An antibody Fv against a Rhizobium BON domain-containing protein

The surface covered by the starting antibody comprised one face of a helix and the loops beside it, a mixture of hydrophobic and charged side chains. It belonged to a BON domain-containing protein from Rhizobium, possibly represented here by a single domain. All structures and effects on binding were computed, not measured.

Target sequence: MVFKPGTFFGEQPEIEVEFKNHAKLEEDIANALAVAGGIDAADVNVTVDGAGVVLSGSVATQEEIARATAVAEAISGTHPVRNDIAIG

Starting antibody: VH: EVKLEESGGGLVQPGGSMKLSCVASGIFFDVTGMSWVRQSPEKGLEWVAEIRIKLFNYATHYAASVKGRFTISRDDSKSSVYLQMNNLRPEDTGIYYCTTTRGPDRALNYWGQGTSLTVSS VL: DIVLTQSPASLAVSLGQRATISCRASESVSYEGYNFLNWFQQRPGQPPKLLIYAASKLASGVPARFSGSGSGTDFSLNIHPMEEDDTAMYFCQQSKGSSLTFGGGTKLEIK

Predicted complex (target, then binder):
Amino acid sequence: MVFKPGTFFGEQPEIEVEFKNHAKLEEDIANALAVAGGIDAADVNVTVDGAGVVLSGSVATQEEIARATAVAEAISGTHPVRNDIAIG
Amino acid sequence: EVKLEESGGGLVQPGGSMKLSCVASGIFFDVTGMSWVRQSPEKGLEWVAEIRIKLFNYATHYAASVKGRFTISRDDSKSSVYLQMNNLRPEDTGIYYCTTTRGPDRALNYWGQGTSLTVSS
Amino acid sequence: DIVLTQSPASLAVSLGQRATISCRASESVSYEGYNFLNWFQQRPGQPPKLLIYAASKLASGVPARFSGSGSGTDFSLNIHPMEEDDTAMYFCQQSKGSSLTFGGGTKLEIK
Repeated sequence: MVFKPGTFFGEQPEIEVEFKNHAKLEEDIANALAVAGGIDAADVNVTVDGAGVVLSGSVATQEEIARATAVAEAISGTHPVRNDIAIG
Repeated sequence: EVKLEESGGGLVQPGGSMKLSCVASGIFFDVTGMSWVRQSPEKGLEWVAEIRIKLFNYATHYAASVKGRFTISRDDSKSSVYLQMNNLRPEDTGIYYCTTTRGPDRALNYWGQGTSLTVSS
Repeated sequence: DIVLTQSPASLAVSLGQRATISCRASESVSYEGYNFLNWFQQRPGQPPKLLIYAASKLASGVPARFSGSGSGTDFSLNIHPMEEDDTAMYFCQQSKGSSLTFGGGTKLEIK
């Protein structure tokens, strides 16, 4: 269920990361990783639980790990992002 | 380390125009939301405008006091955000800070040193 | 716009003691368990620096002697122990409303 604060005047709905169920948030972050560029996201997994967003899997470089975290943080809002991605 | 560097301030007459620029480094600019905040002795800190990232269609929001007069924009290829200010008023006088936003929660996590704008006859 | 009222306007605290600054919002800045309330430190001649976001979460690089609490309309910033470098203006800021707004600030200094 997506729910947004009622005080956003005159603006289109944005992704309200805190207010989505975990499956929708996982999907939105995974889609953002796939379209943002600068990451080969094919082997990156997104899991959302009560403790936050977990990124796992593998990428080629440390720069890609840092960028994946930045992309996820741009979406996650109220959920902390934990990075368990390996270089592989 | 994050660095935000504003430029373009100065002295301008009421009714005039000015464009501020801010160049960012040390961040993934294309996935970082940007804002302008101003500070004056009389009004304290005032948020002015924000611009979202491409993932959010570059959506913009403005404070009521500047809506219709100010335009925020960004150029991701130059890691830059801009503020076009038209029909300037004395109450627009202040130090203008470029800031980043954390994400949808709109917390303003990094700030530049500011550029001064004076609107006076 | 959501009005944020800070108290006190000025506070003097002895080294090593506790400083407490209050921020009260004109309407709730909490939604679905998230507090859209942030705290900033501004030292003389410097821009503001984020200390606390989400009412209680420390920003990167901020020492643990800073803490935040509260929900709804009532929030507090706590500094313990007070150190000489903590002399600054402190501002609360809300991000729930369509416009971001700031409190009027609290001047904190060593007694």

Numbering ran sequentially along each chain. Every mutant was made from and compared with the baseline, the best design up to that point.

The first mutant combined heavy-chain p.Asp30Ser + p.Arg102Asp with light-chain p.Ser98Leu. Heavy-chain Asp30 had formed a salt bridge with target Arg67, heavy-chain Arg102 had grazed target Glu73 and Gly77, and light-chain Ser98 had lacked a steady partner. The mutant ranked far worse and could not be placed reliably on the target. Losing the salt bridge was one possible cause.

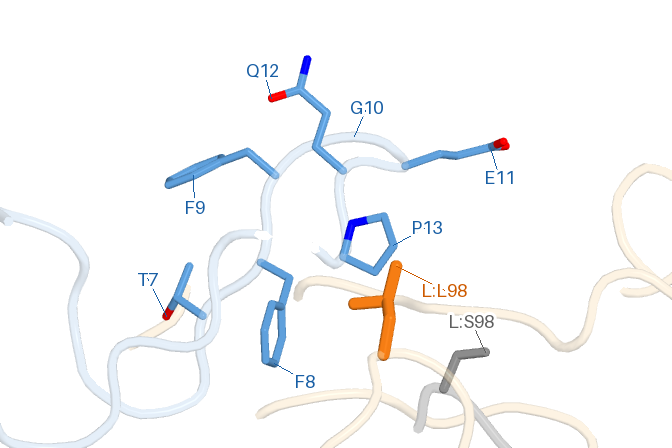
Light-chain p.Ser98Leu, with the old side chain gray, the new one orange and target residues Thr7 to Pro13 blue. Dashes in these pictures mark polar contacts in a single prediction; a bond that most other predictions lack is treated as absent in the text.

Heavy-chain p.Phe28Leu came with light-chain p.Tyr31Ala + p.Gly33Thr. The phenylalanine had rested on Glu63, Ala66, Arg67 and Ala70 of the target helix and the tyrosine on target Phe19, while the glycine had made no lasting contact. The substitutions were predicted to impair binding severely. No dependable pose emerged, perhaps because two aromatic contacts disappeared together.

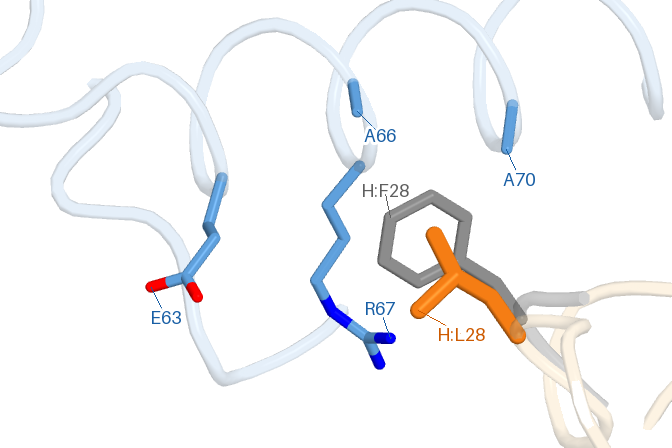
Heavy-chain p.Phe28Leu beside target Glu63, Ala66, Arg67 and Ala70.

Heavy-chain p.Ala59Trp + p.Asp105Ile replaced an alanine without steady contacts and an aspartate that brushed target Gly77. This mutant ranked better and became the baseline. In a shifted pose, the tryptophan met target Pro5 and the isoleucine lay against target Gly77 and Thr78. Burial of more nonpolar surface probably helped, although neither substitution could be credited alone.

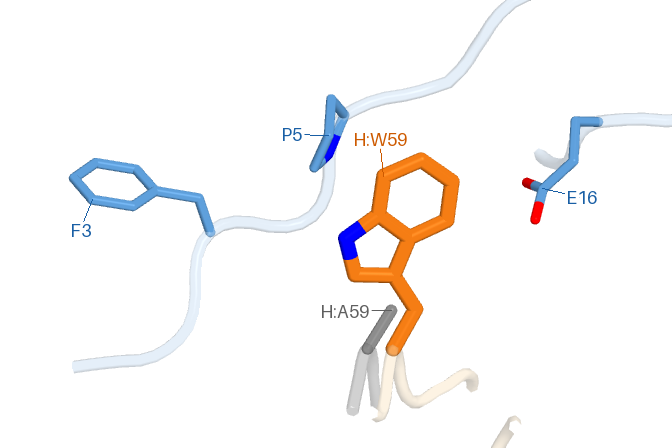
Heavy-chain p.Ala59Trp with target Phe3, Pro5 and Glu16.

Heavy-chain p.Pro104Leu changed a CDR-H3 residue that had touched target Ile75 and Gly77. It was predicted to improve binding and was carried forward. The pose moved again, and the leucine contacted target Phe3. Its longer reach, or a backbone freed from the proline ring, may have improved the fit.

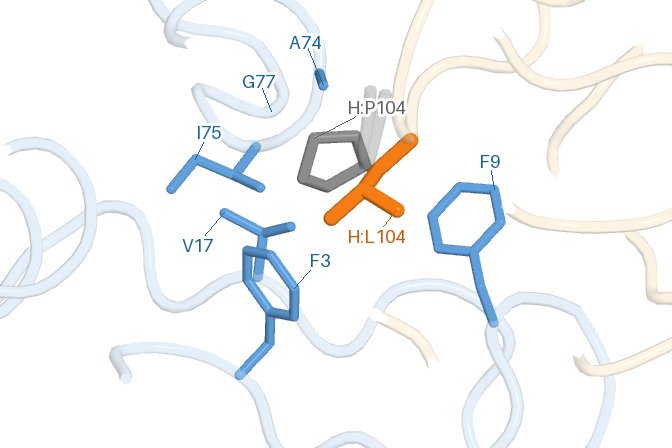
Heavy-chain p.Pro104Leu among target Phe3, Val17, Ile75 and Gly77.

Next, heavy-chain p.Asp30Glu + p.Leu104Arg and light-chain p.Ser99Gly altered the partners of target Arg67 and Phe3, along with an unengaged serine. A much weaker binder was expected, and its position was uncertain. Introducing charge at a hydrophobic contact was a plausible cost, as was lengthening the acidic side of the salt bridge.

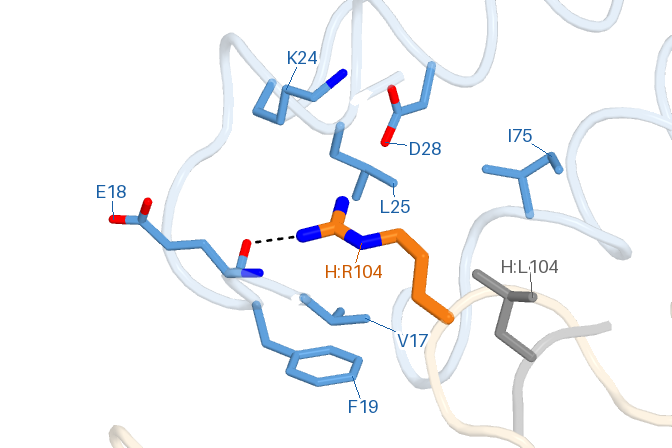
Heavy-chain p.Leu104Arg with target Val17, Phe19, Asp28 and Ile75.

Heavy-chain p.Phe56Leu was joined by light-chain p.Tyr31Ser + p.Glu32Ser. On the target, the phenylalanine had contacted Phe3 and Ile75, the tyrosine Ile15 and Phe19, and the glutamate Phe19. The combination ranked better, and all three substitutions were kept. As the pose shifted, both serines formed hydrogen bonds to target Glu18. Heavy-chain Arg52, Leu56 and Leu104 gathered around target Ile15, the last also reaching target Phe19. Smaller side chains may have let this target loop settle against the antibody, with hydroxyl groups suiting its glutamate better than another acid did.

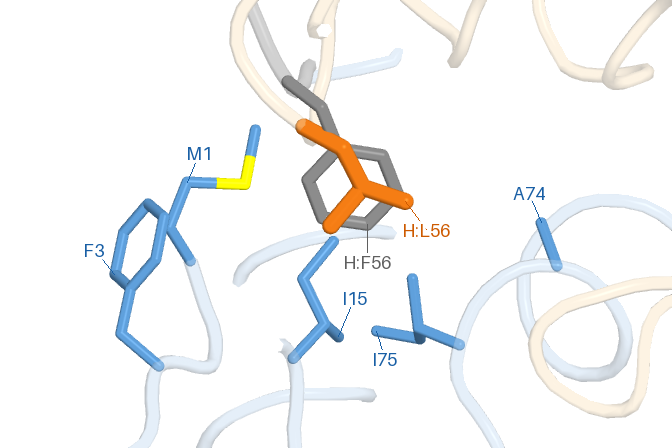
Heavy-chain p.Phe56Leu near target Phe3, Ile15 and Ile75.

Heavy-chain p.Trp59His shrank a ring that by now covered target Gln12, Pro13 and Ile15. Predicted binding was essentially unchanged, and the baseline stood. Histidine only skimmed those residues, and heavy-chain Leu56 lost its contact with target Ile15, suggesting that some of this packing was dispensable.

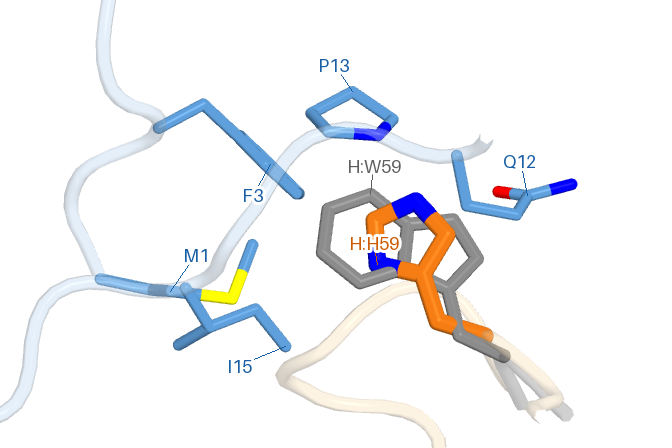
Heavy-chain p.Trp59His beside target Gln12, Pro13 and Ile15.

Heavy-chain p.Trp59Ala + p.Leu104Pro restored two starting residues. The tryptophan had covered the same loop patch, and the leucine had nestled among target Ile15, Val17, Phe19, Ile75 and Gly77. The pair ranked far worse. Alanine found no steady partner, proline held only target Gly77, and the shifted pose lost further contacts with target Ile15 and Glu18. The contacts along this loop appeared to depend on one another.

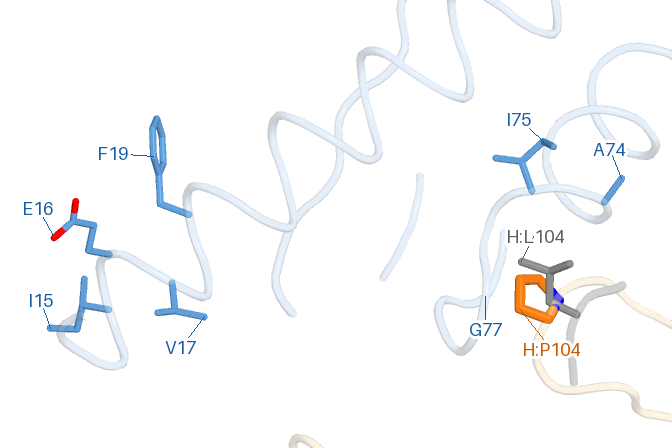
Heavy-chain p.Leu104Pro with target Ile15, Val17, Phe19, Ile75 and Gly77.

Heavy-chain p.Phe28Tyr + p.Trp59Thr with light-chain p.Ser31His changed the residues touching the target's helix, its Pro13 patch and its Glu18, respectively. Binding was predicted to be greatly impaired. Tyrosine added hydrogen bonds to target Glu63, threonine made no stable contact, and histidine lay against target Ile15 and Phe19. The pose shifted, giving heavy-chain Arg52 a salt bridge to target Glu16, while light-chain contacts replaced the heavy-chain cluster around target Ile15. That exchange may have been costly, but the three effects were not separated.

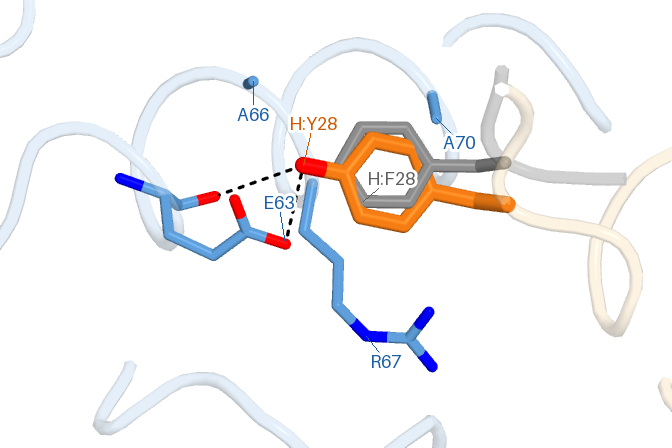
Heavy-chain p.Phe28Tyr with target Glu63, Ala66, Arg67 and Ala70.

In heavy-chain p.Asp30Asn + p.Ile53Phe + p.Leu56Tyr, the old residues had respectively paired with Arg67, grazed Ala74 and contacted Ile15 of the target. The mutant ranked far worse and yielded no trustworthy pose. The lost charge or crowding by two new rings could have been responsible.

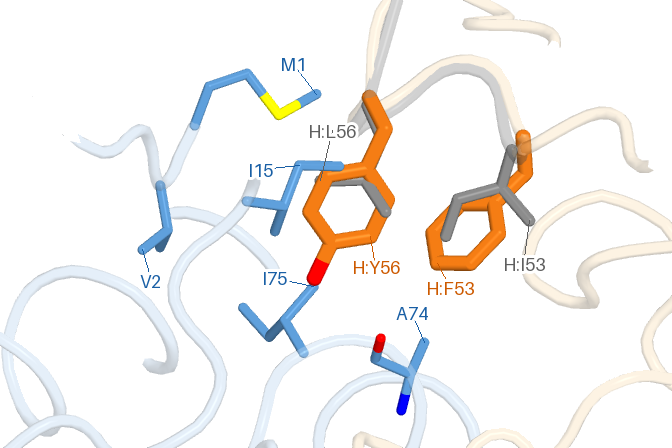
Heavy-chain p.Ile53Phe + p.Leu56Tyr, laid onto the baseline pose, with target Ile15, Ala74 and Ile75.

Heavy-chain p.Leu104Ile exchanged the leucine among target Ile15, Val17, Phe19, Ile75 and Gly77 for its isomer. The result was expected to be a far weaker binder. Of those five contacts, only Gly77 remained. In the altered pose, light-chain Tyr34 gained target His79, but both serine hydrogen bonds to target Glu18 vanished. Shape seemed decisive, since isoleucine offered similar hydrophobicity but branched closer to the backbone.

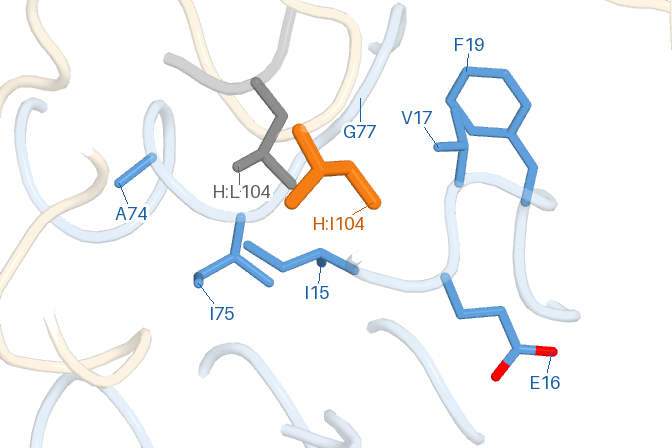
Heavy-chain p.Leu104Ile among target Ile15, Val17, Phe19, Ile75 and Gly77.

Heavy-chain p.Phe28Tyr was then made alone, adding a hydroxyl to the ring on target Glu63, Ala66, Arg67 and Ala70. It ranked far worse. Tyrosine kept all that packing and hydrogen-bonded to the backbone and side chain of target Glu63, so the contacts did not explain the result. Stripping water from the hydroxyl may have cost more than the bonds repaid.

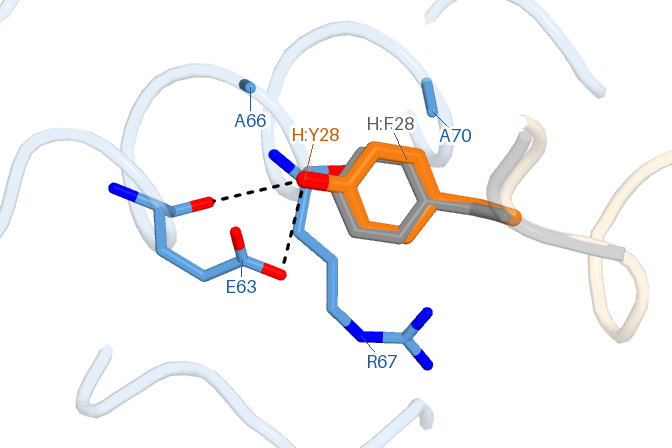
Heavy-chain p.Phe28Tyr against target Glu63, Ala66, Arg67 and Ala70.

Heavy-chain p.Phe28Met + p.Val31Ile replaced the same ring and a valine resting on target Ala70 and Val71. Together they were predicted to impair binding sharply. Isoleucine preserved the valine's contacts, whereas methionine kept only target Ala66 and Arg67. A flexible chain probably covered the helix less well than a flat ring, though isoleucine's bulk may have contributed.

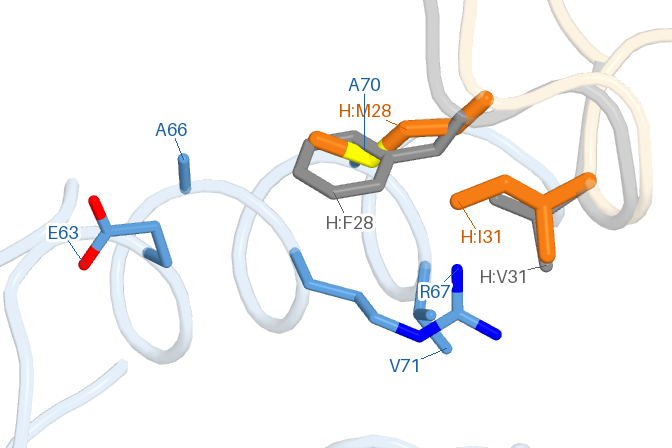
Heavy-chain p.Phe28Met + p.Val31Ile with target Ala66, Arg67, Ala70 and Val71.

Heavy-chain p.Asn57Trp enlarged a residue in glancing contact with target Phe3. It ranked about level with the baseline and was not retained. Tryptophan spread over target Met1 through Pro5, and heavy-chain Trp59 also reached that proline. Restraining a presumably mobile terminus may have offset the added packing.

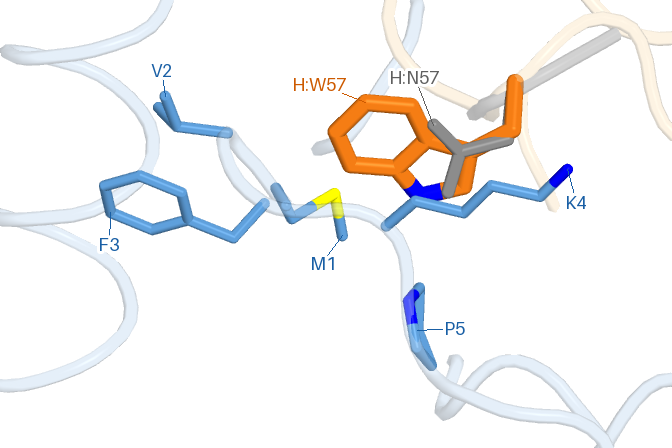
Heavy-chain p.Asn57Trp alongside target Met1 to Pro5.

Light-chain p.Phe36Leu removed a ring lying against target Val17 and Thr78. A much weaker binder was expected. Leucine scarcely reached the threonine, and the pose moved. Heavy-chain Trp59 traded target Pro13 for Phe8, while heavy-chain Leu55 and Leu56 parted from target Ala32 and Ile15. The ring had apparently helped to orient the whole Fv.

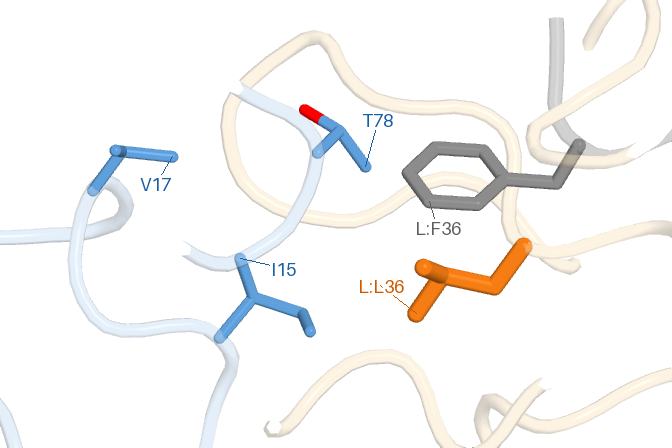
Light-chain p.Phe36Leu with target Ile15, Val17 and Thr78.

Heavy-chain p.Leu56Ala + p.Trp59Leu + p.Ile105Met changed the respective partners of the target's Ile15, Pro13 patch and Thr78. This mutant ranked far worse, with no reliable placement. All three residues remained nonpolar, so changes in size and shape were the likelier cause.

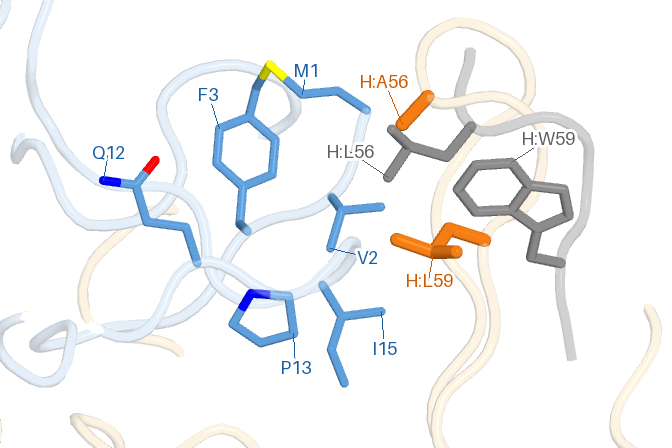
Heavy-chain p.Leu56Ala + p.Trp59Leu near target Gln12, Pro13 and Ile15.

The best design overall carried heavy-chain p.Phe56Leu + p.Ala59Trp + p.Pro104Leu + p.Asp105Ile and light-chain p.Tyr31Ser + p.Glu32Ser. It ranked far better than the starting antibody, and its interface was predicted with confidence.

Final antibody: VH: EVKLEESGGGLVQPGGSMKLSCVASGIFFDVTGMSWVRQSPEKGLEWVAEIRIKLLNYWTHYAASVKGRFTISRDDSKSSVYLQMNNLRPEDTGIYYCTTTRGLIRALNYWGQGTSLTVSS VL: DIVLTQSPASLAVSLGQRATISCRASESVSSSGYNFLNWFQQRPGQPPKLLIYAASKLASGVPARFSGSGSGTDFSLNIHPMEEDDTAMYFCQQSKGSSLTFGGGTKLEIK

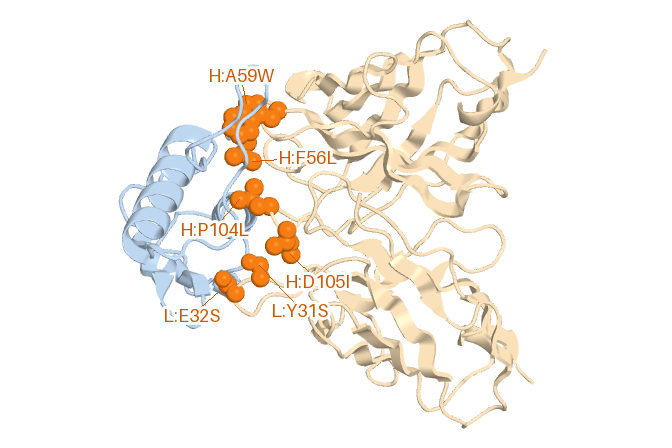
The final complex, with the target pale blue, the antibody pale orange and the substituted side chains as orange spheres.

On the target helix, the predictions favored heavy-chain Phe28, accompanied by heavy-chain Val31 and by heavy-chain Asp30 opposite target Arg67, although these last two were never varied alone. At the target loops, they favored heavy-chain Leu104 among the hydrophobic side chains and light-chain Phe36 against target Val17 and Thr78. Heavy-chain Leu56 and Ile105, and small hydrogen-bond donors at light-chain positions 31 and 32 facing target Glu18, were favored as parts of combinations. Heavy-chain position 59 accepted either tryptophan or histidine.

The predictions argued against tyrosine at heavy-chain position 28, isoleucine or proline at heavy-chain position 104, and leucine at light-chain position 36. Extra packing on the target's amino terminus brought no predicted gain. Closely fitting nonpolar shapes appeared to matter more than added contacts.